# A minibinder against a VapC toxin family PIN domain ribonuclease

Target, from Candidatus Aerophobetes: MIFIDANIVMYAVGRPHRYKEACARIIVDISEGKIPTVTDCEILQEILYRYWYIRELEKGLQVFEDFQNLVPKIFPIGREDLIESAQILRENFPVSPRDALHVAVMRNNGVNSILSTDTHFDLIPRIQRKDPLTMSDESV

Starting binder, 68 residues: QISDSYFSEELFERAKEYISKELSVKGKNVDVLARLLLLFVKGDNEDIDDAEDLFESFMSVVDRLFRQ

Predicted complex (target, then binder):
Amino acid sequence: MIFIDANIVMYAVGRPHRYKEACARIIVDISEGKIPTVTDCEILQEILYRYWYIRELEKGLQVFEDFQNLVPKIFPIGREDLIESAQILRENFPVSPRDALHVAVMRNNGVNSILSTDTHFDLIPRIQRKDPLTMSDESV
Amino acid sequence: QISDSYFSEELFERAKEYISKELSVKGKNVDVLARLLLLFVKGDNEDIDDAEDLFESFMSVVDRLFRQ
Repeated sequence: MIFIDANIVMYAVGRPHRYKEACARIIVDISEGKIPTVTDCEILQEILYRYWYIRELEKGLQVFEDFQNLVPKIFPIGREDLIESAQILRENFPVSPRDALHVAVMRNNGVNSILSTDTHFDLIPRIQRKDPLTMSDESV
Repeated sequence: QISDSYFSEELFERAKEYISKELSVKGKNVDVLARLLLLFVKGDNEDIDDAEDLFESFMSVVDRLFRQ
């Protein structure tokens, strides 16, 4: 079971980028049931916020709709997740509060791998980041 | 309105049909993947609005990404 970060879908539907095709292959694999994925409600909020911020809200609403229907399990955010995320931040890993919250949700739900282009996750103990470029190669 | 101005109902139905033929996708995931891959194609082709041209690019992307 692998936690999927927002950047996977955002690169897949964005302008040309070195991650774009690898992220799209992952999305196809998820849609075919080849990769058992999860995410959390904060990822959905992040998608809405980021597209709203760059003045592409209509696209953001479509990506939000399709992404939440793509991912079969979406964890809610509860107080215990926030408490755990605060503990992660106290450990001084170079992660944002939002990323610390995703790690907390992962820990509280027994998820140890994340699909993400954000290399800051490599710095967190007991979390394995799957890079889209190497994940695509591993599927061959 | 959540619709994107790039995707006519005809284009979306053709994309779904192609996905159903070429990939092992079922149920609502056909709709989801068709929209996400059309967005993929539009992201590479922001200046292309013609539905037939977009569909040709869509087929090329599906074949190239999943026919290796």

The site was a largely helical surface of the target. Its nonpolar residues included Val13, Ala24, Val28 and Leu70, and its charged residues included Lys20, Glu21, Arg25 and Asp66. The binder laid helix 3 across it, with further contacts from helix 4 and nearby loops.

All structures were computed, and every statement about binding is a prediction drawn from the modeled interface, not a measurement. Each design carried replacements in the binder and was compared with the parent, the best design up to that point.

## Helix 3 and the preceding loop

The first design changed leucine 33 to valine and leucine 39 to methionine, and predicted affinity rose. Leu39 had contacted only target Val13, whereas the longer, flexible methionine also reached Gln62 and Val63. The shorter Val33 largely withdrew from target Val28 and Ser31. Methionine's wider reach was a plausible source of the gain, although neither replacement was tested alone. This design became the parent.

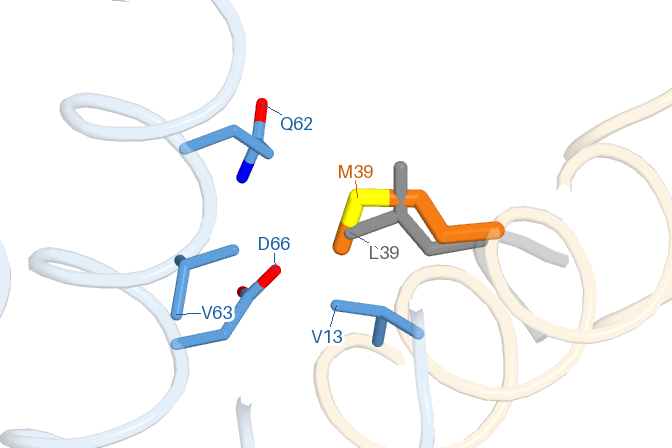
Leucine 39 to methionine beside target Val13, Gln62, Val63 and Asp66, with the old side chain gray, the new one orange and target residues blue. Each close-up shows one of several predicted models, with close polar atoms joined by dashes; the text goes by what most predictions agree on, which may be fewer bonds.

With valine 33 to histidine and glycine 43 to asparagine, predicted affinity fell sharply. The model could not place this binder with confidence, so its contacts offered no explanation. Both replacements added polar bulk close to the target, with Gly43 having just grazed the stretch from Val13 to Pro16, and crowding was one possibility.

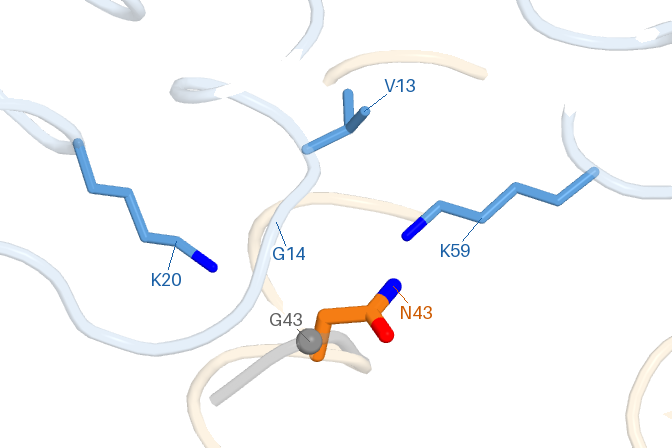
Glycine 43 to asparagine, shown with target Val13, Gly14, Lys20 and Lys59.

Changing valine 32 to asparagine and leucine 37 to phenylalanine lowered predicted affinity. Asn32 kept valine's contacts with target Asp66 and Leu70 and added a hydrogen bond to Asp66. Phe37 pressed against target Ala24 and Val28, which leucine had only brushed, while binder Arg35 lost target Gln62. Shielding a polar amide from water beside Leu70, or fitting in the ring, may have cost more than the new contacts returned.

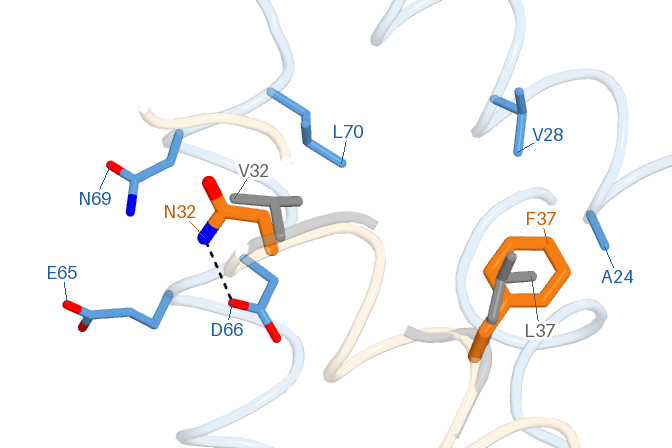
Valine 32 to asparagine and leucine 37 to phenylalanine, with target Ala24, Val28, Asp66 and Leu70.

Predicted affinity held steady after serine 24 to glycine and valine 32 to alanine. Gly24 gave up serine's packing against target Glu32 but kept the backbone hydrogen bond, which needs no side chain. Ala32 still reached target Asp66 and Leu70, and binder Leu36 picked up target Val9 and Val13, perhaps compensating for the lost bulk.

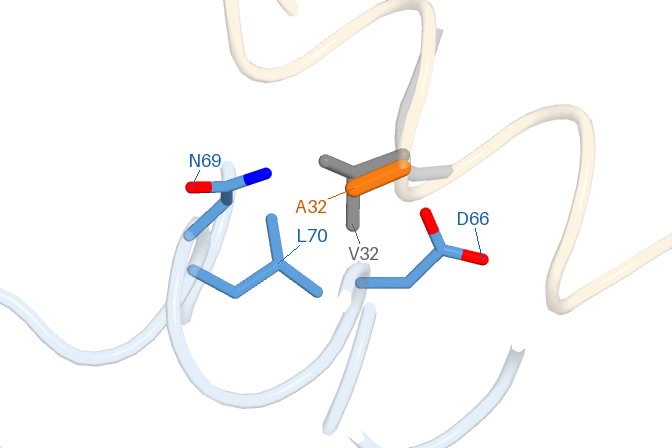
Valine 32 to alanine near target Asp66, Asn69 and Leu70.

Serine 24 to leucine, paired with leucine 36 to isoleucine, also left predicted affinity about the same. Leu24 contacted target Glu32 as serine had, again with the backbone hydrogen bond, suggesting that the side chain there mattered little. Ile36 kept target Asp66 and added Ile27 without evident benefit.

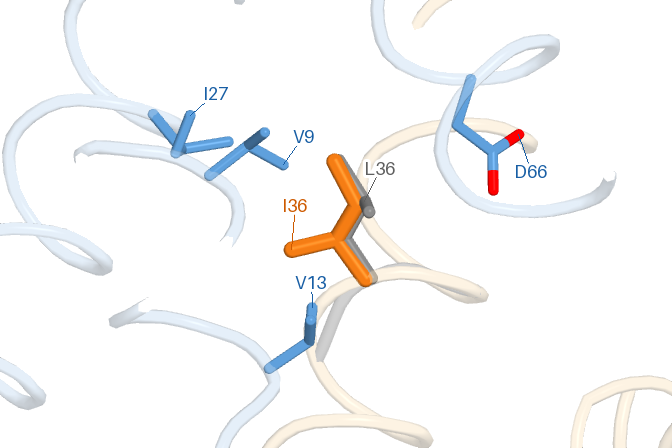
Leucine 36 to isoleucine among target Val9, Val13, Ile27 and Asp66.

Predicted affinity fell for arginine 35 to histidine with glycine 43 to aspartate. Arg35 had formed a salt bridge with target Asp66, and the shorter, mostly neutral histidine made hydrogen bonds to Gln62 and Asp66 instead. Asp43 gained a salt bridge with target Lys59, but binder Met39 lost target Gln62 and binder Phe40 lost target Ala12. The new charge pair apparently did not make up for the old one and the disturbed packing.

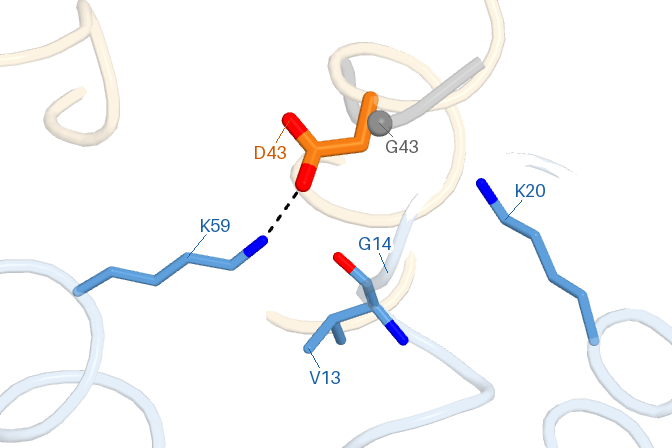
Glycine 43 to aspartate, with target Val13, Gly14, Lys20 and Lys59.

## Helices 3 and 4

The next design combined asparagine 29 to leucine with phenylalanine 66 to alanine, and predicted affinity rose. Leu29 gave up asparagine's hydrogen bond to the backbone of target Ser31, but stayed against that residue and added a nonpolar contact with Leu70. Ala66 lost the ring's contacts with target Arg25 and Val28, while neighboring binder Leu65 gained target Ala24 and Val28. Removing the ring may have let Leu65 settle closer, though the two effects could not be separated. Both replacements were carried into the new parent.

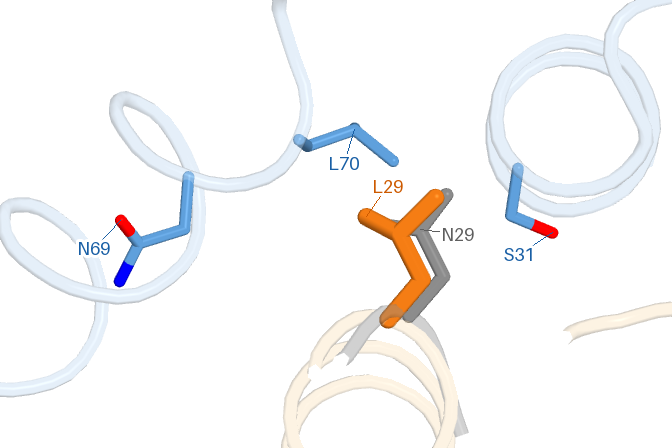
Asparagine 29 to leucine beside target Ser31, Asn69 and Leu70.

A large fall in predicted affinity followed methionine 39 to tyrosine and leucine 65 to aspartate. Tyr39 kept target Val13 and Gln62 but exchanged the nonpolar Val63 for Lys59. Asp65 formed a salt bridge with target Arg25, yet lost Ala24 and put a charge against Val28. Binder Arg64 also lost its salt bridge with target Glu21. A rigid ring replacing a flexible chain and a carboxylate on a nonpolar patch were both plausible causes.

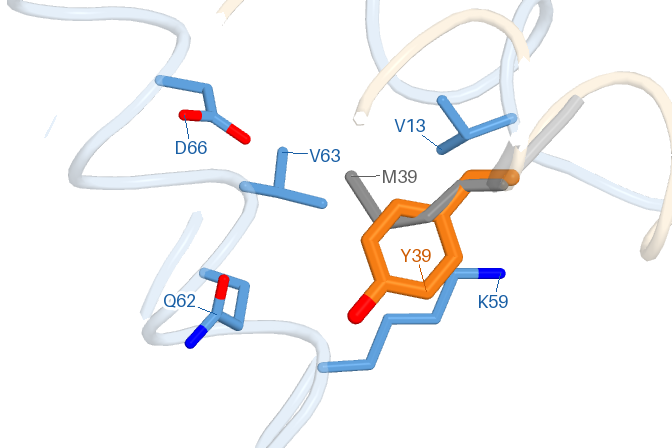
Methionine 39 to tyrosine, with target Val13, Lys59, Gln62, Val63 and Asp66.

Valine 32 to alanine together with leucine 36 to isoleucine produced no clear change in predicted affinity. Ala32 kept target Asp66 but no longer reached Leu70, while Ile36 added target Val9 and Ile27. Binder Arg35 gained a salt bridge with target Glu65, and binder Met39 lost target Gln62. Gains and losses appeared to balance.

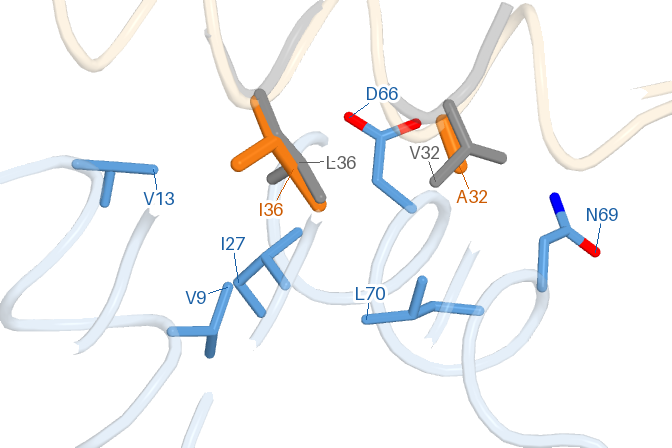
Leucine 36 to isoleucine and valine 32 to alanine, with target Val9, Ile27, Asp66 and Leu70.

Changing phenylalanine 40 to methionine and glycine 43 to leucine reduced predicted affinity. The Phe40 ring had spanned target Ala12, Lys20, Glu21 and Ala24. Methionine kept Lys20, Ala24 and the backbone hydrogen bond to Lys20, but lost the others. Leu43 rested against target Gly14, and binder Leu65 lost target Ala24. The narrower methionine probably covered this patch less well, although the bulk at position 43 could also have been responsible.

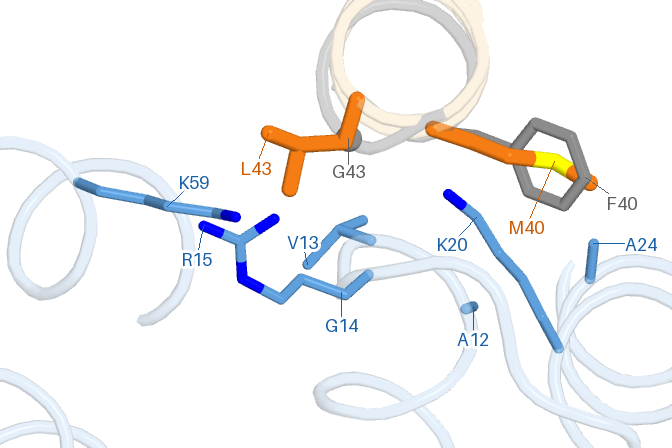
Phenylalanine 40 to methionine and glycine 43 to leucine, with target Ala12, Gly14, Lys20 and Ala24.

## The flanks of helix 3 and the C-terminal end

Predicted affinity was essentially unchanged by valine 33 to serine and glutamine 68 to leucine. Ser33, like valine, only skimmed target Ser31. The terminal Gln68 had lain loosely near target Arg25, Asp29 and Lys34, and leucine made no lasting contact. Neither position seemed to supply much of this parent's interface.

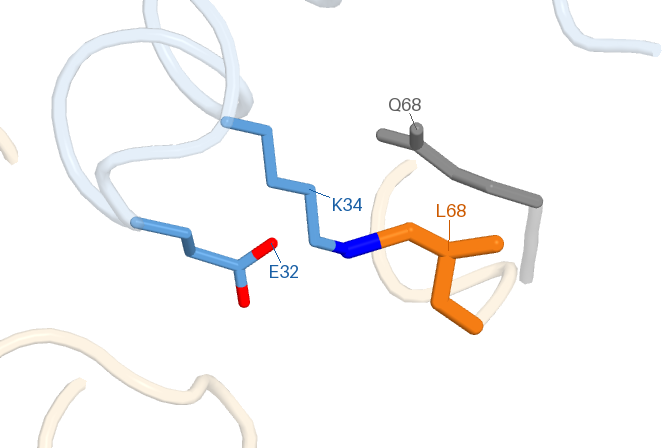
Glutamine 68 to leucine near target Glu32 and Lys34, with the old binder laid onto the new pose.

Tyrosine 6 to asparagine, combined with valine 32 to alanine, left predicted affinity level. Tyr6 in helix 1 had only grazed target Lys59, whereas Asn6 formed a hydrogen bond to target Gln62. At the same time, binder Arg35 lost that glutamine and Ala32 lost target Leu70. A hydrogen bond at the rim competes with water, which may have limited its value.

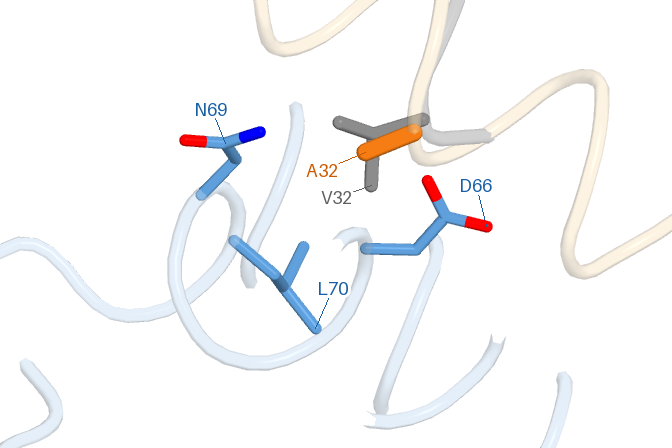
Valine 32 to alanine, shown with target Asp66, Asn69 and Leu70.

Leucine 23 to phenylalanine with leucine 65 to valine made little difference to predicted affinity. Phe23 kept target Val28 and added Glu32. The shorter Val65 lost target Ala24 but retained Arg25 and Val28. Unlike aspartate, valine kept this contact nonpolar, which may explain why it was tolerated in this pairing.

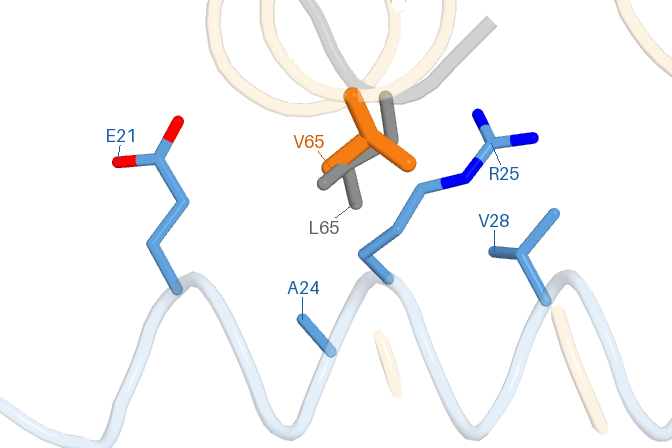
Leucine 65 to valine beside target Glu21, Ala24, Arg25 and Val28.

For valine 32 to leucine with arginine 35 to lysine, predicted affinity fell steeply. No reliable binding arrangement emerged, so the new contacts could not be read. In the parent, both positions met target Asp66. Leucine may have been too large for valine's space, and lysine, though still positive, lacks the broad guanidinium group with which arginine pairs with a carboxylate.

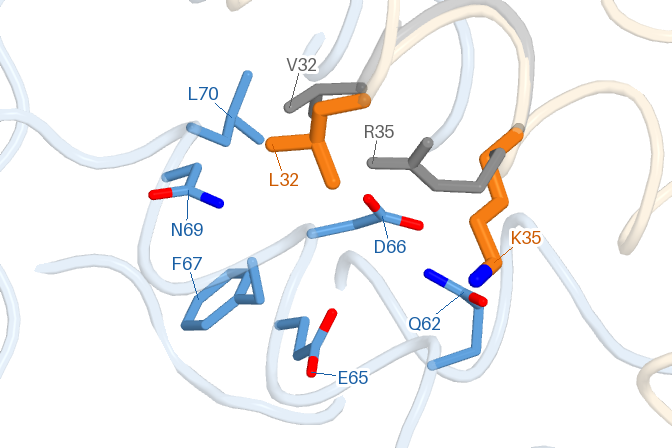
Arginine 35 to lysine and valine 32 to leucine near target Gln62, Asp66 and Leu70, with the variant laid onto the earlier design's pose.

## Helix 1 and the region around position 43

Isoleucine 2 to proline and serine 3 to threonine left predicted affinity where it was. The old residues had made only marginal contact with target Gln62 and, for Ile2, Glu65. Neither new residue engaged the target consistently, so there was probably little to lose.

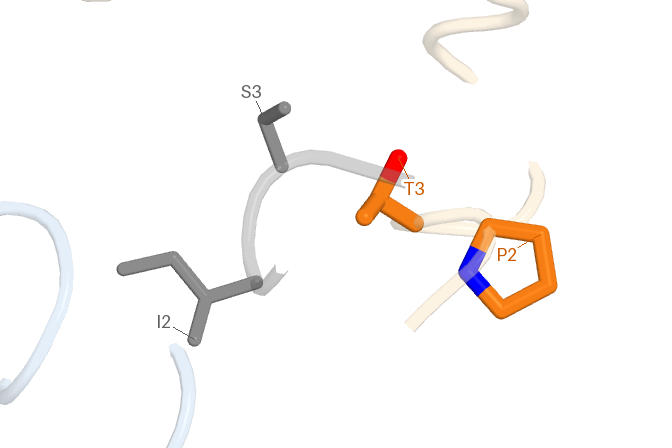
Serine 3 to threonine and isoleucine 2 to proline, with the old binder laid onto the new pose and no target residue close enough to draw.

Glycine 43 to leucine and leucine 65 to phenylalanine together lowered predicted affinity. Phe65 kept leucine's contacts and added target Glu21, while Leu43 again lay against target Gly14. However, binder Arg35 lost its packing against target Asp66, and binder Phe40 lost target Ala12. Both designs containing Leu43 had fallen, suggesting that bulk there shifted helix 3, though neither isolated it.

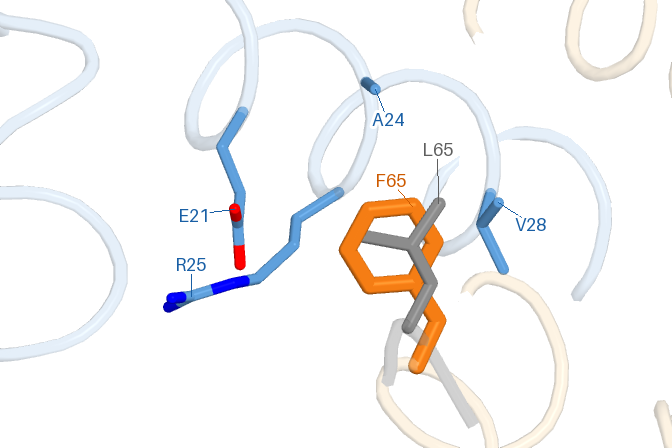
Leucine 65 to phenylalanine, with target Glu21, Ala24, Arg25 and Val28.

There was no appreciable shift in predicted affinity with glutamate 46 to proline and valine 61 to threonine. Glu46 had formed a salt bridge with target Arg15 in the starting design, but hardly reached it in this parent, so proline removed little. Position 61 had no persistent contact with the target before or after.

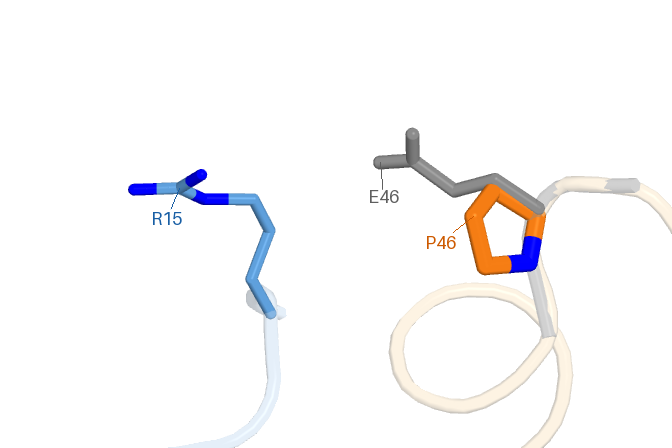
Glutamate 46 to proline near target Arg15.

Serine 3 to asparagine with serine 5 to glutamate likewise gave similar predicted affinity. Asn3 brushed target Gln62 as serine had, and position 5 stayed clear of the target. The added charge was presumably left facing solvent.

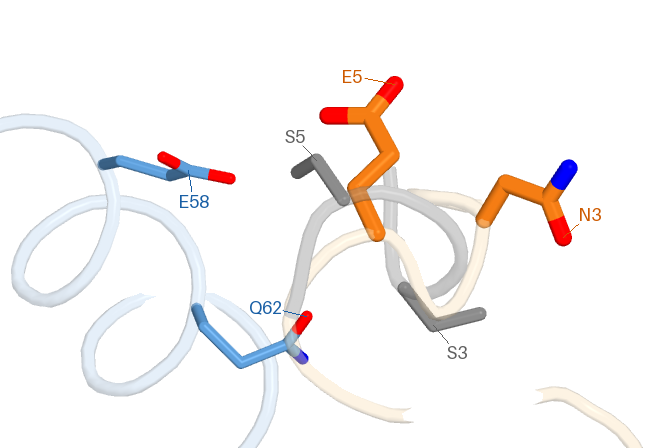
Serine 3 to asparagine and serine 5 to glutamate, with target Glu58 and Gln62.

After serine 3 to aspartate and glycine 43 to serine, predicted affinity remained close to the parent's. Asp3 lost the faint contact with target Gln62. Ser43 formed hydrogen bonds to target Lys20 and the backbone of Val13 and Gly14, but binder Asp44 lost its salt bridge with that lysine. Serine seemed small enough to fit, trading one polar interaction for others.

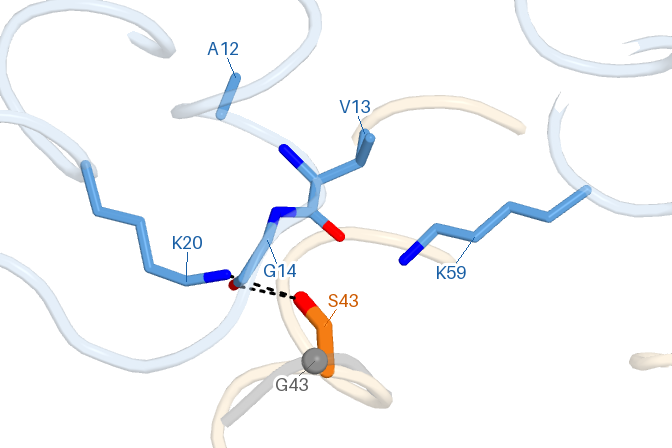
Glycine 43 to serine among target Ala12, Val13, Gly14, Lys20 and Lys59.

## The resulting interface

The best design carried asparagine 29 to leucine, leucine 33 to valine, leucine 39 to methionine and phenylalanine 66 to alanine. Its predicted affinity was higher than that of the starting binder, and its interface was modeled with confidence.

Final binder: QISDSYFSEELFERAKEYISKELSVKGKLVDVVARLLLMFVKGDNEDIDDAEDLFESFMSVVDRLARQ

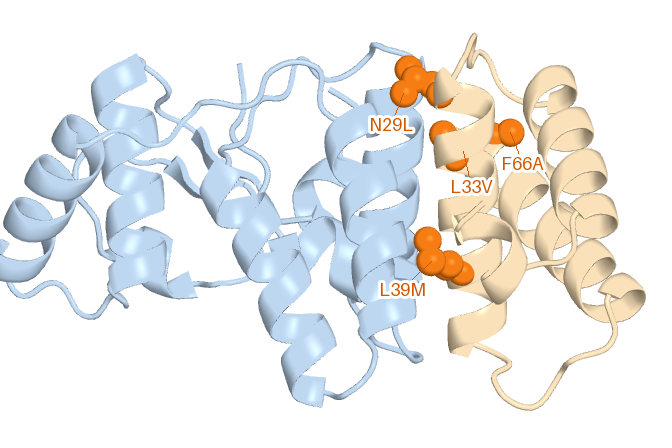
The whole final complex, with the target pale blue, the binder pale orange and side chains that differ from the start as orange spheres.

Because replacements came in pairs, preferences at single positions remained inferences. The predictions favored a mostly nonpolar face on helix 3: leucine at binder position 29 against target Ser31 and Leu70, valine or alanine at 32, leucine or isoleucine at 36, flexible methionine at 39 reaching target Val13 and Val63, and an aromatic ring at 40 over target Ala12 and Ala24. On helix 4, they favored an aliphatic residue at 65 against target Val28, with a small neighbor at 66.

The favored design also kept salt bridges from binder Arg35, Asp44 and Arg64 to target Asp66, Lys20 and Glu21, respectively. Its loop made a backbone hydrogen bond from position 24 to target Glu32, which survived each side chain tried. The start of helix 1 and binder positions 46, 61 and 68 tolerated change but offered no predicted gain.

The predictions argued against anything larger than serine at binder position 43, asparagine or leucine at 32, replacing Arg35, and a charge at 65. They also disfavored the designs with rings at 33, 37 or 39. Overall, they favored well-fitted nonpolar side chains that preserved the existing charge pairs over new hydrogen bonds or salt bridges gained at the expense of that fit.